User: The target is a DUF2249 domain-containing protein, with this sequence: MTDIAETRPHIDVRLIPPPERHPRIFGMLHALPPGAAMLITSDHDPRPLQYHLQSNFSGLFGWEYLEQGPEVWRVAIERLNAAAAVGADTGSNCGCGCGGAH
The starting minibinder is: SNLEKMIARIEAISSAVFAKVHKRFPKADGGAADEFYVKLFSILMKNGGDYEKVRPQIDEATKRFVAFLEKEKARRAAQ

In silico complex, binder last:
């Protein structure tokens, strides 16, 4: 699953110019394989991002606050193993990804 | 994949719209900026990244964010 020896991807948005922050976050977030996580450090509560994931990607990402301010906010976002459910659960064979040398 | 390409397109459009606002308001950051970007992304995502289809919705969201930023700028100038 996630077999990196030392680092999870980490974005410290305090070090990134504001127009680049969200493209970096979403780019990394959507590149996570199932079971992997990324970390975000911020100078404010990233609640809007949490709402976004719950609204637009329901069930795909887990969210855990690691530090809750007031000066430093840190969250872990996990790409959930929704793909693990795909392989186990259809009553008939699924042609997409279920039977091949994936 | 097609999904990955669509997300990349949506991020590019959202980033360009935000960058134009940020150029006018360099202090645009924090929670309100996060909310604006997420709003742009959501509008585009619900419409497959078709910017031309949702341009009125994007323009409306941008106007609201600009109005907020103008108020913040005026308050800061008044101390």

Reply: All the structures and binding effects discussed here are predicted by computation, not measured.

User: What is your best estimate: does Y37L strengthen, weaken or preserve binding?

Reply: Preserves it, by this estimate. Tyr37, in the binder's second helix, rests against target His22, Pro23 and Phe26. The smaller leucine reaches only His22, and binder Asp34 also stops packing against that histidine. The starting design apparently tolerates these losses, and it remains the incumbent.

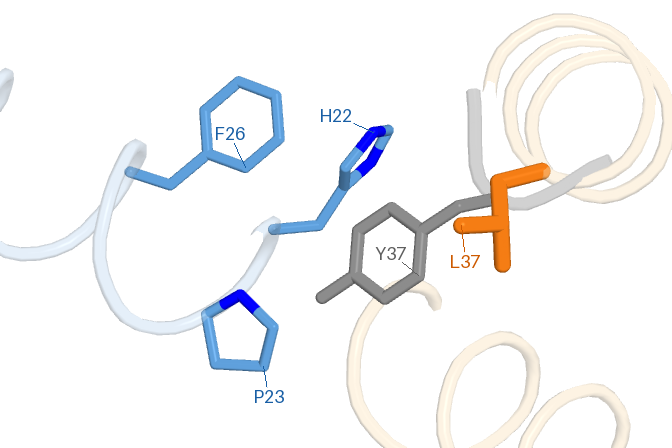
Y37L near target His22, Pro23 and Phe26, with the old side chain gray, the new one orange and target residues blue. Dashes in these pictures mark polar contacts in a single prediction; some don't hold up in repeat predictions, and the text doesn't count them.

User: My colleague thinks the D34L mutant binds more poorly than the incumbent. Is that true?

Reply: Yes, it is predicted to be far worse. Asp34, in the binder's second helix, hydrogen-bonds to target His22 and His44 and packs against both and Pro48. With leucine, no reliable bound arrangement emerges. A hydrocarbon side chain cannot form those hydrogen bonds, which probably explains the loss.

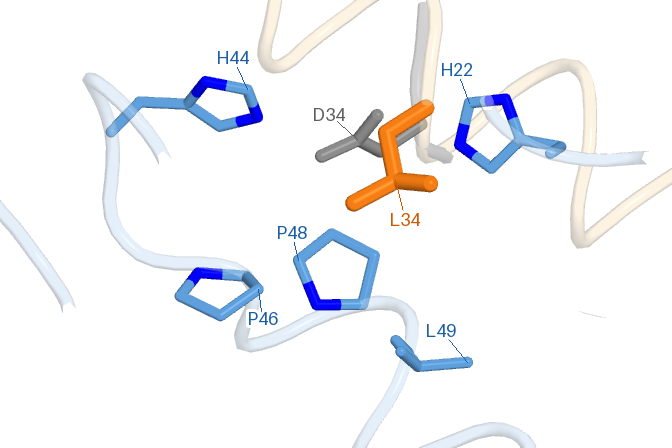
D34L laid onto the earlier design's pose, beside target His22, His44 and Pro48.

User: Is binding lower or higher after D34N?

Reply: Much lower in the prediction, again without a trustworthy pose. Asparagine is close to aspartate in size and can hydrogen-bond, but it is neutral and swaps an acceptor oxygen for a donor group. The target's two histidines seem to need the carboxylate itself.

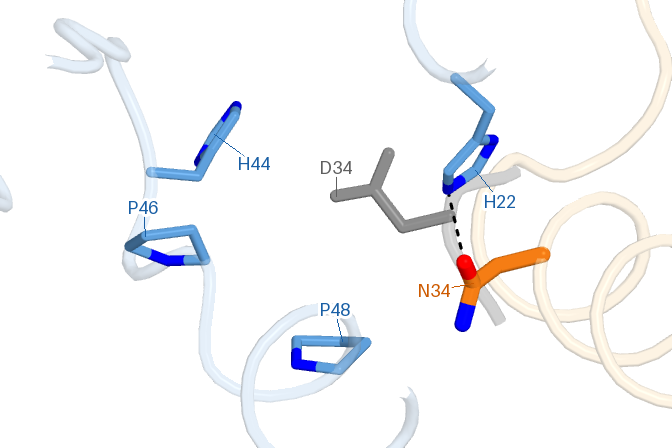
D34N beside target His22, His44 and Pro48.

User: Would you expect G31Y to strengthen, weaken or preserve binding?

Reply: Strengthen it, by this estimate. Gly31, early in the binder's second helix, only grazes target His44 and Pro48. Tyrosine lies against His44, Asp45, Arg47 and Pro48, where a target loop runs into a helix. The added surface may help, as may replacing a flexible glycine within a helix. This mutant becomes the incumbent.

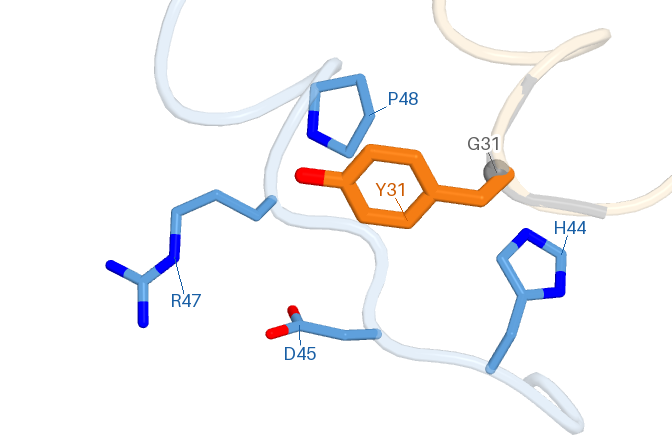
G31Y with target His44, Asp45, Arg47 and Pro48.

User: With Tyr31 in place, is my colleague right that D34N binds more poorly than the incumbent?

Reply: Yes, far more poorly in the model. Binder Asp34 still bridges target His22 and His44, and the asparagine mutant cannot be placed with confidence. The nearby tyrosine does not appear to compensate.

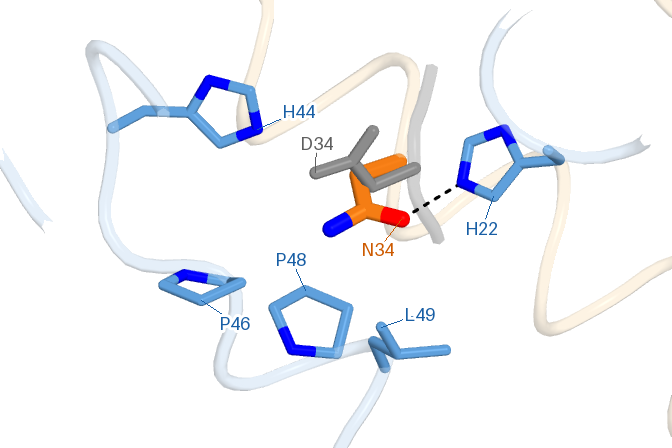
D34N in the Tyr31 design, near target His22, His44 and Pro48.

User: Does binding go down or up after I7N?

Reply: Neither; it is predicted to be essentially the same. Ile7, in the binder's first helix, touches target His30, and asparagine does too. This contact seems not to require a hydrophobic side chain. The incumbent keeps Ile7.

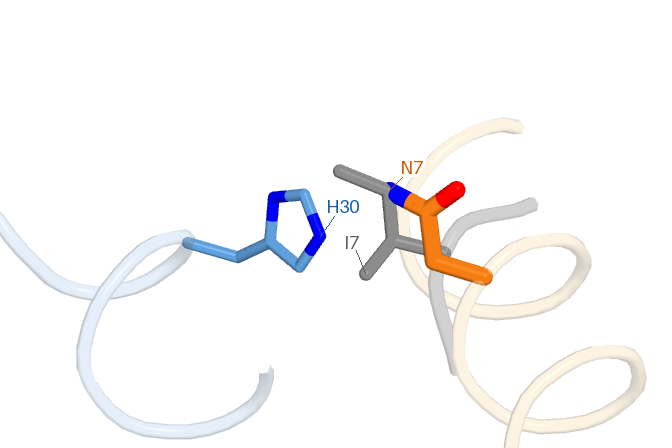
I7N next to target His30.

User: By your estimate, does D34L strengthen, weaken or preserve binding in the Tyr31 design?

Reply: Weakens it severely, by this estimate. Binder Asp34's hydrogen bonds to target His22 and His44 again give way to no credible pose, suggesting that hydrophobic bulk is no substitute for them.

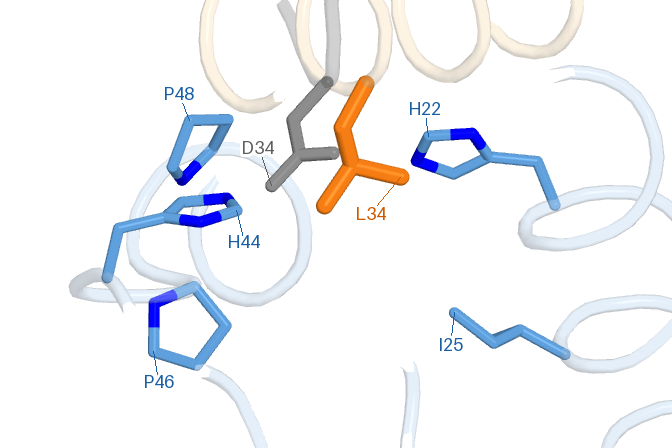
D34L superimposed on the earlier design's pose, near target His22, Ile25 and His44.

User: Is Y31D a poorer binder than the incumbent, as my colleague believes?

Reply: No, predicted binding is comparable. Aspartate gives up the tyrosine's contacts across target His44, Asp45, Arg47 and Pro48, just brushing His44, and the binder shifts. Binder Ile7 now meets target Pro23 and binder Tyr37 meets target Pro18, while binder Glu11 approaches the like-charged target Glu20.

Binder His22 leaves target Pro19, binder Asp29 leaves target Pro18, and binder Asp34 loses its hydrogen bond to target His22. The gains and losses may roughly cancel. Tyr31 stays.

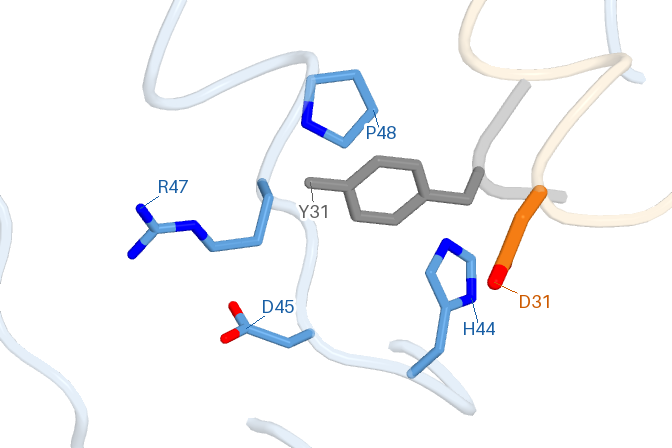
Y31D with target His44, Asp45, Arg47 and Pro48.

User: And after Y31R, is binding lower or higher?

Reply: Neither; the prediction is about level, so the incumbent stands. Of the tyrosine's partners, arginine keeps only target Pro48. Since acidic, basic and aromatic residues fare alike here, the earlier gain may owe more to replacing glycine than to any particular contact.

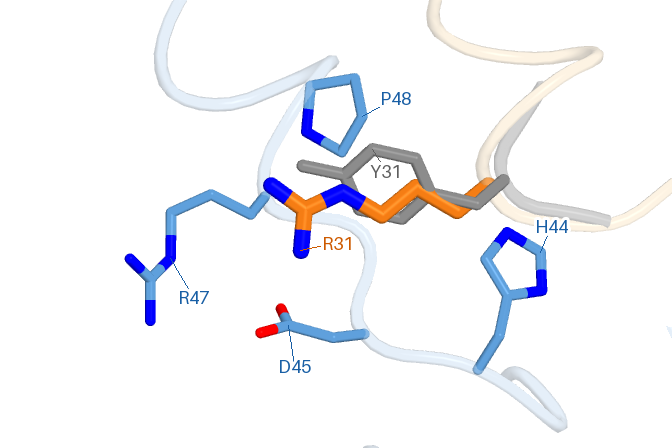
Y31R with target His44, Asp45, Arg47 and Pro48.

User: What is your estimate for D34V: stronger, weaker or unchanged binding?

Reply: Far weaker, by this estimate, with no dependable pose. Valine cannot reproduce binder Asp34's hydrogen bonds to target His22 and His44, and its branched shape suits helices poorly. Taken with leucine and asparagine, this points to the missing carboxylate as the common cause.

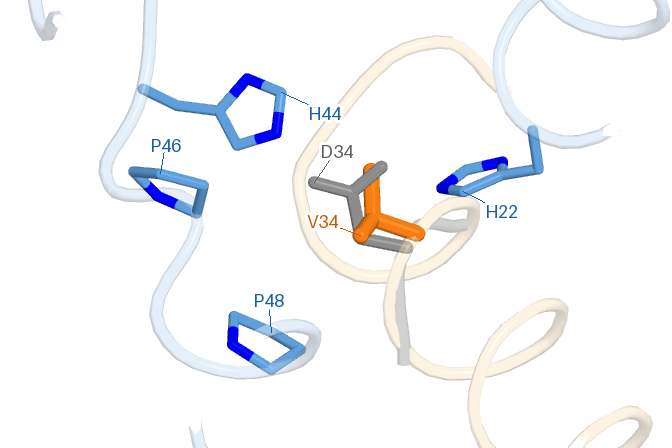
D34V overlaid on the earlier design's pose, beside target His22, His44 and Pro48.

User: My colleague suspects F18L binds more poorly than the incumbent. What is your opinion?

Reply: No, it is predicted to bind more strongly. Phe18, in the binder's first helix, sits against target Pro18 and Pro19. Leucine keeps both, and binder Ala19 gains contact with Pro19. However, binder Asp29 leaves Pro18, and binder Asp34 loses its hydrogen bond to target His22 and its packing on His44. Leucine may fit the prolines more comfortably, but the contacts do not clearly explain the gain. The incumbent now carries G31Y+F18L.

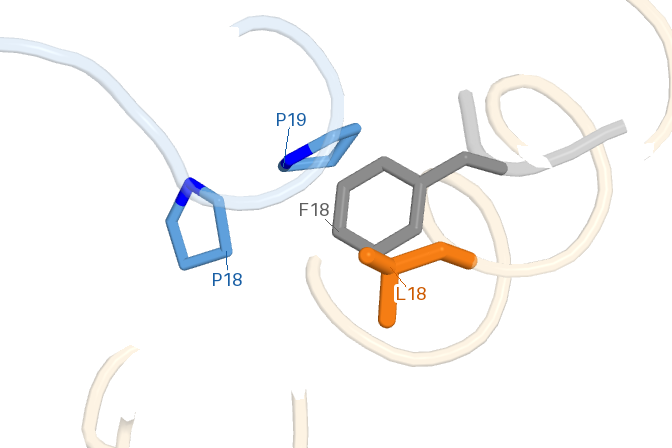
F18L against target Pro18 and Pro19.

User: Is binding lower or higher with G30H?

Reply: Much higher, as modelled. Gly30, at the start of the binder's second helix, scarcely reaches target Arg21 and His44. Histidine packs against Pro18, Arg21 and His44 and hydrogen-bonds to Arg21. Binder Asp34 regains its bond to target His22 and binder Tyr37 picks up target Phe26, although binder Leu18 and Ala19 lose target Pro19. A polar ring probably suits this spot because it both fills space and accepts a hydrogen bond. G30H joins the incumbent.

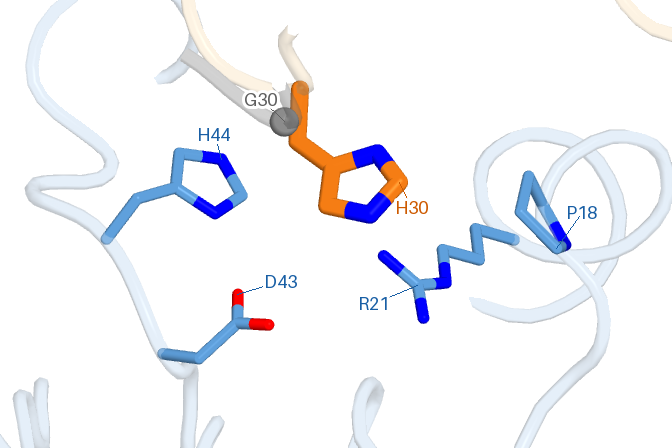
G30H among target Pro18, Arg21, Asp43 and His44.

User: On this incumbent, do you estimate that Y37L strengthens, weakens or preserves binding?

Reply: Weakens it greatly, by this estimate. Binder Tyr37 lies against target His22 and Phe26, and with leucine no convincing complex forms. The same mutation is neutral in the starting design, so the present interface seems to depend more on the aromatic ring. A tolerated mutation need not stay tolerated once other positions change.

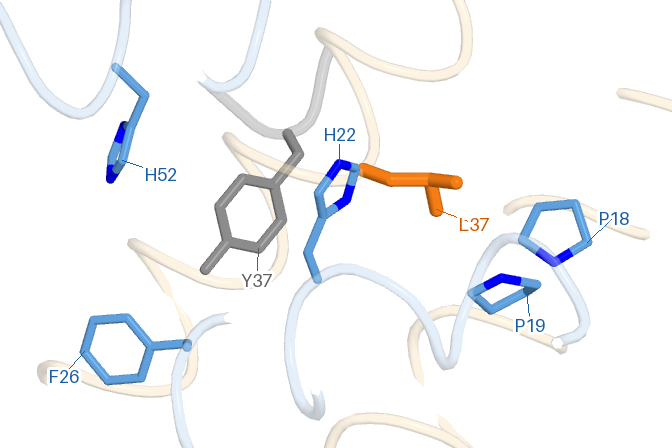
Y37L near target Pro18, Pro19, His22, Phe26 and His52.

User: Does E35K bind more poorly than the incumbent, as my colleague thinks?

Reply: Yes, the prediction is far worse. Glu35, in the binder's second helix, touches target Pro48. Lysine does likewise, and binder His30 even gains a hydrogen bond to target Asp43, so the contacts do not account for the drop. One possibility is that a positive charge is unwelcome near target Arg47. Glu35 stays.

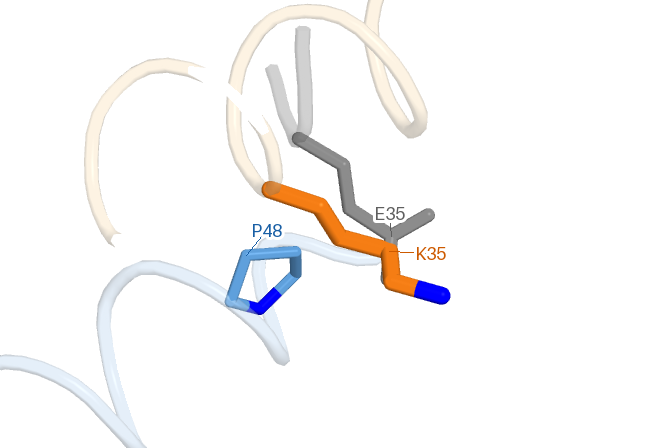
E35K beside target Pro48.

User: Does F41Y leave binding lower or higher?

Reply: Far lower, according to the model. Phe41, further along the binder's second helix, nestles against target His52, Asn56 and Phe57. Tyrosine keeps His52 and Phe57 but loses Asn56. Binder His30 stops packing on target Pro18 and Arg21 while gaining a hydrogen bond to target Asp43, and binder Val38 gains target Pro48. The added hydroxyl may fit poorly and nudge the whole helix. The incumbent keeps Phe41.

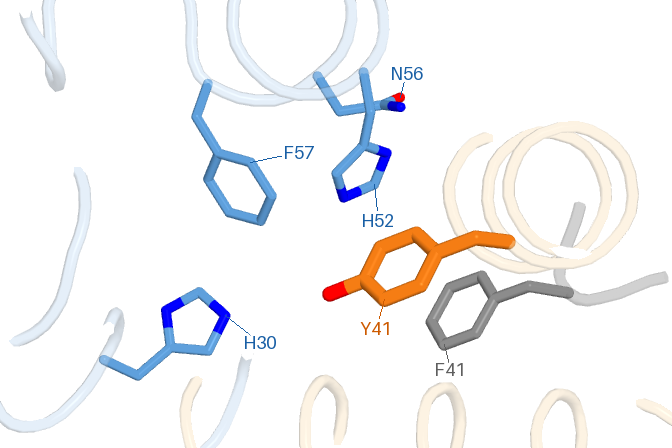
F41Y with target His30, His52, Asn56 and Phe57.

User: What do you estimate for A19F: does it strengthen, weaken or preserve binding?

Reply: Weakens it sharply, by this estimate. Ala19, in the binder's first helix, makes only glancing contact with target Pro19, whereas phenylalanine packs against it. That added contact does not explain the decline, though the large ring might crowd the binder's own fold. Ala19 is retained.

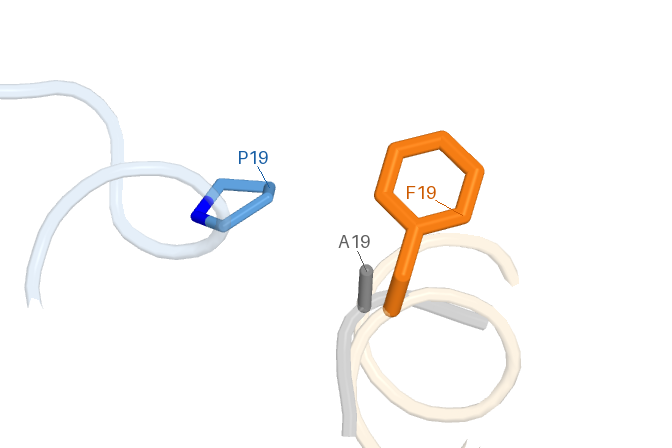
A19F next to target Pro19.

User: Which design is best overall?

Reply: The one with G31Y+F18L+G30H, which has a confidently modelled interface and is predicted to bind far better than the start: SNLEKMIARIEAISSAVLAKVHKRFPKADHYAADEFYVKLFSILMKNGGDYEKVRPQIDEATKRFVAFLEKEKARRAAQ

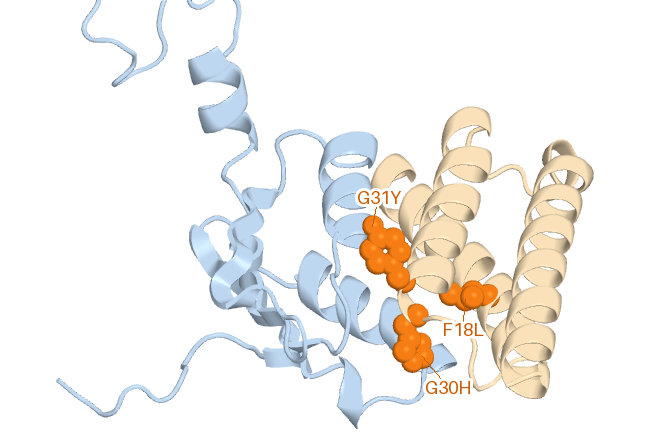
The final complex, with the target pale blue, the binder pale orange and side chains that differ from the start as orange spheres.

User: What does this target want from a binder?

Reply: The predictions favor an interface carried by the binder's second helix. Its anchor is Asp34, with a carboxylate between target His22 and His44. They also favor a histidine at 30 reaching target Arg21, glutamate at 35 by target Pro48, tyrosine at 37 against target His22 and Phe26, and phenylalanine at 41 against target His52, Asn56 and Phe57. Position 31 does better with tyrosine than glycine, though aspartate and arginine serve about as well as tyrosine.

On the binder's first helix, the predictions prefer leucine to phenylalanine at 18 and a small residue at 19, while 7 accepts a polar one. They argue against neutral replacements for Asp34, glycine at 30 or 31, lysine at 35, leucine at 37 in the improved interface, a hydroxyl on the ring at 41, and a bulky aromatic at 19.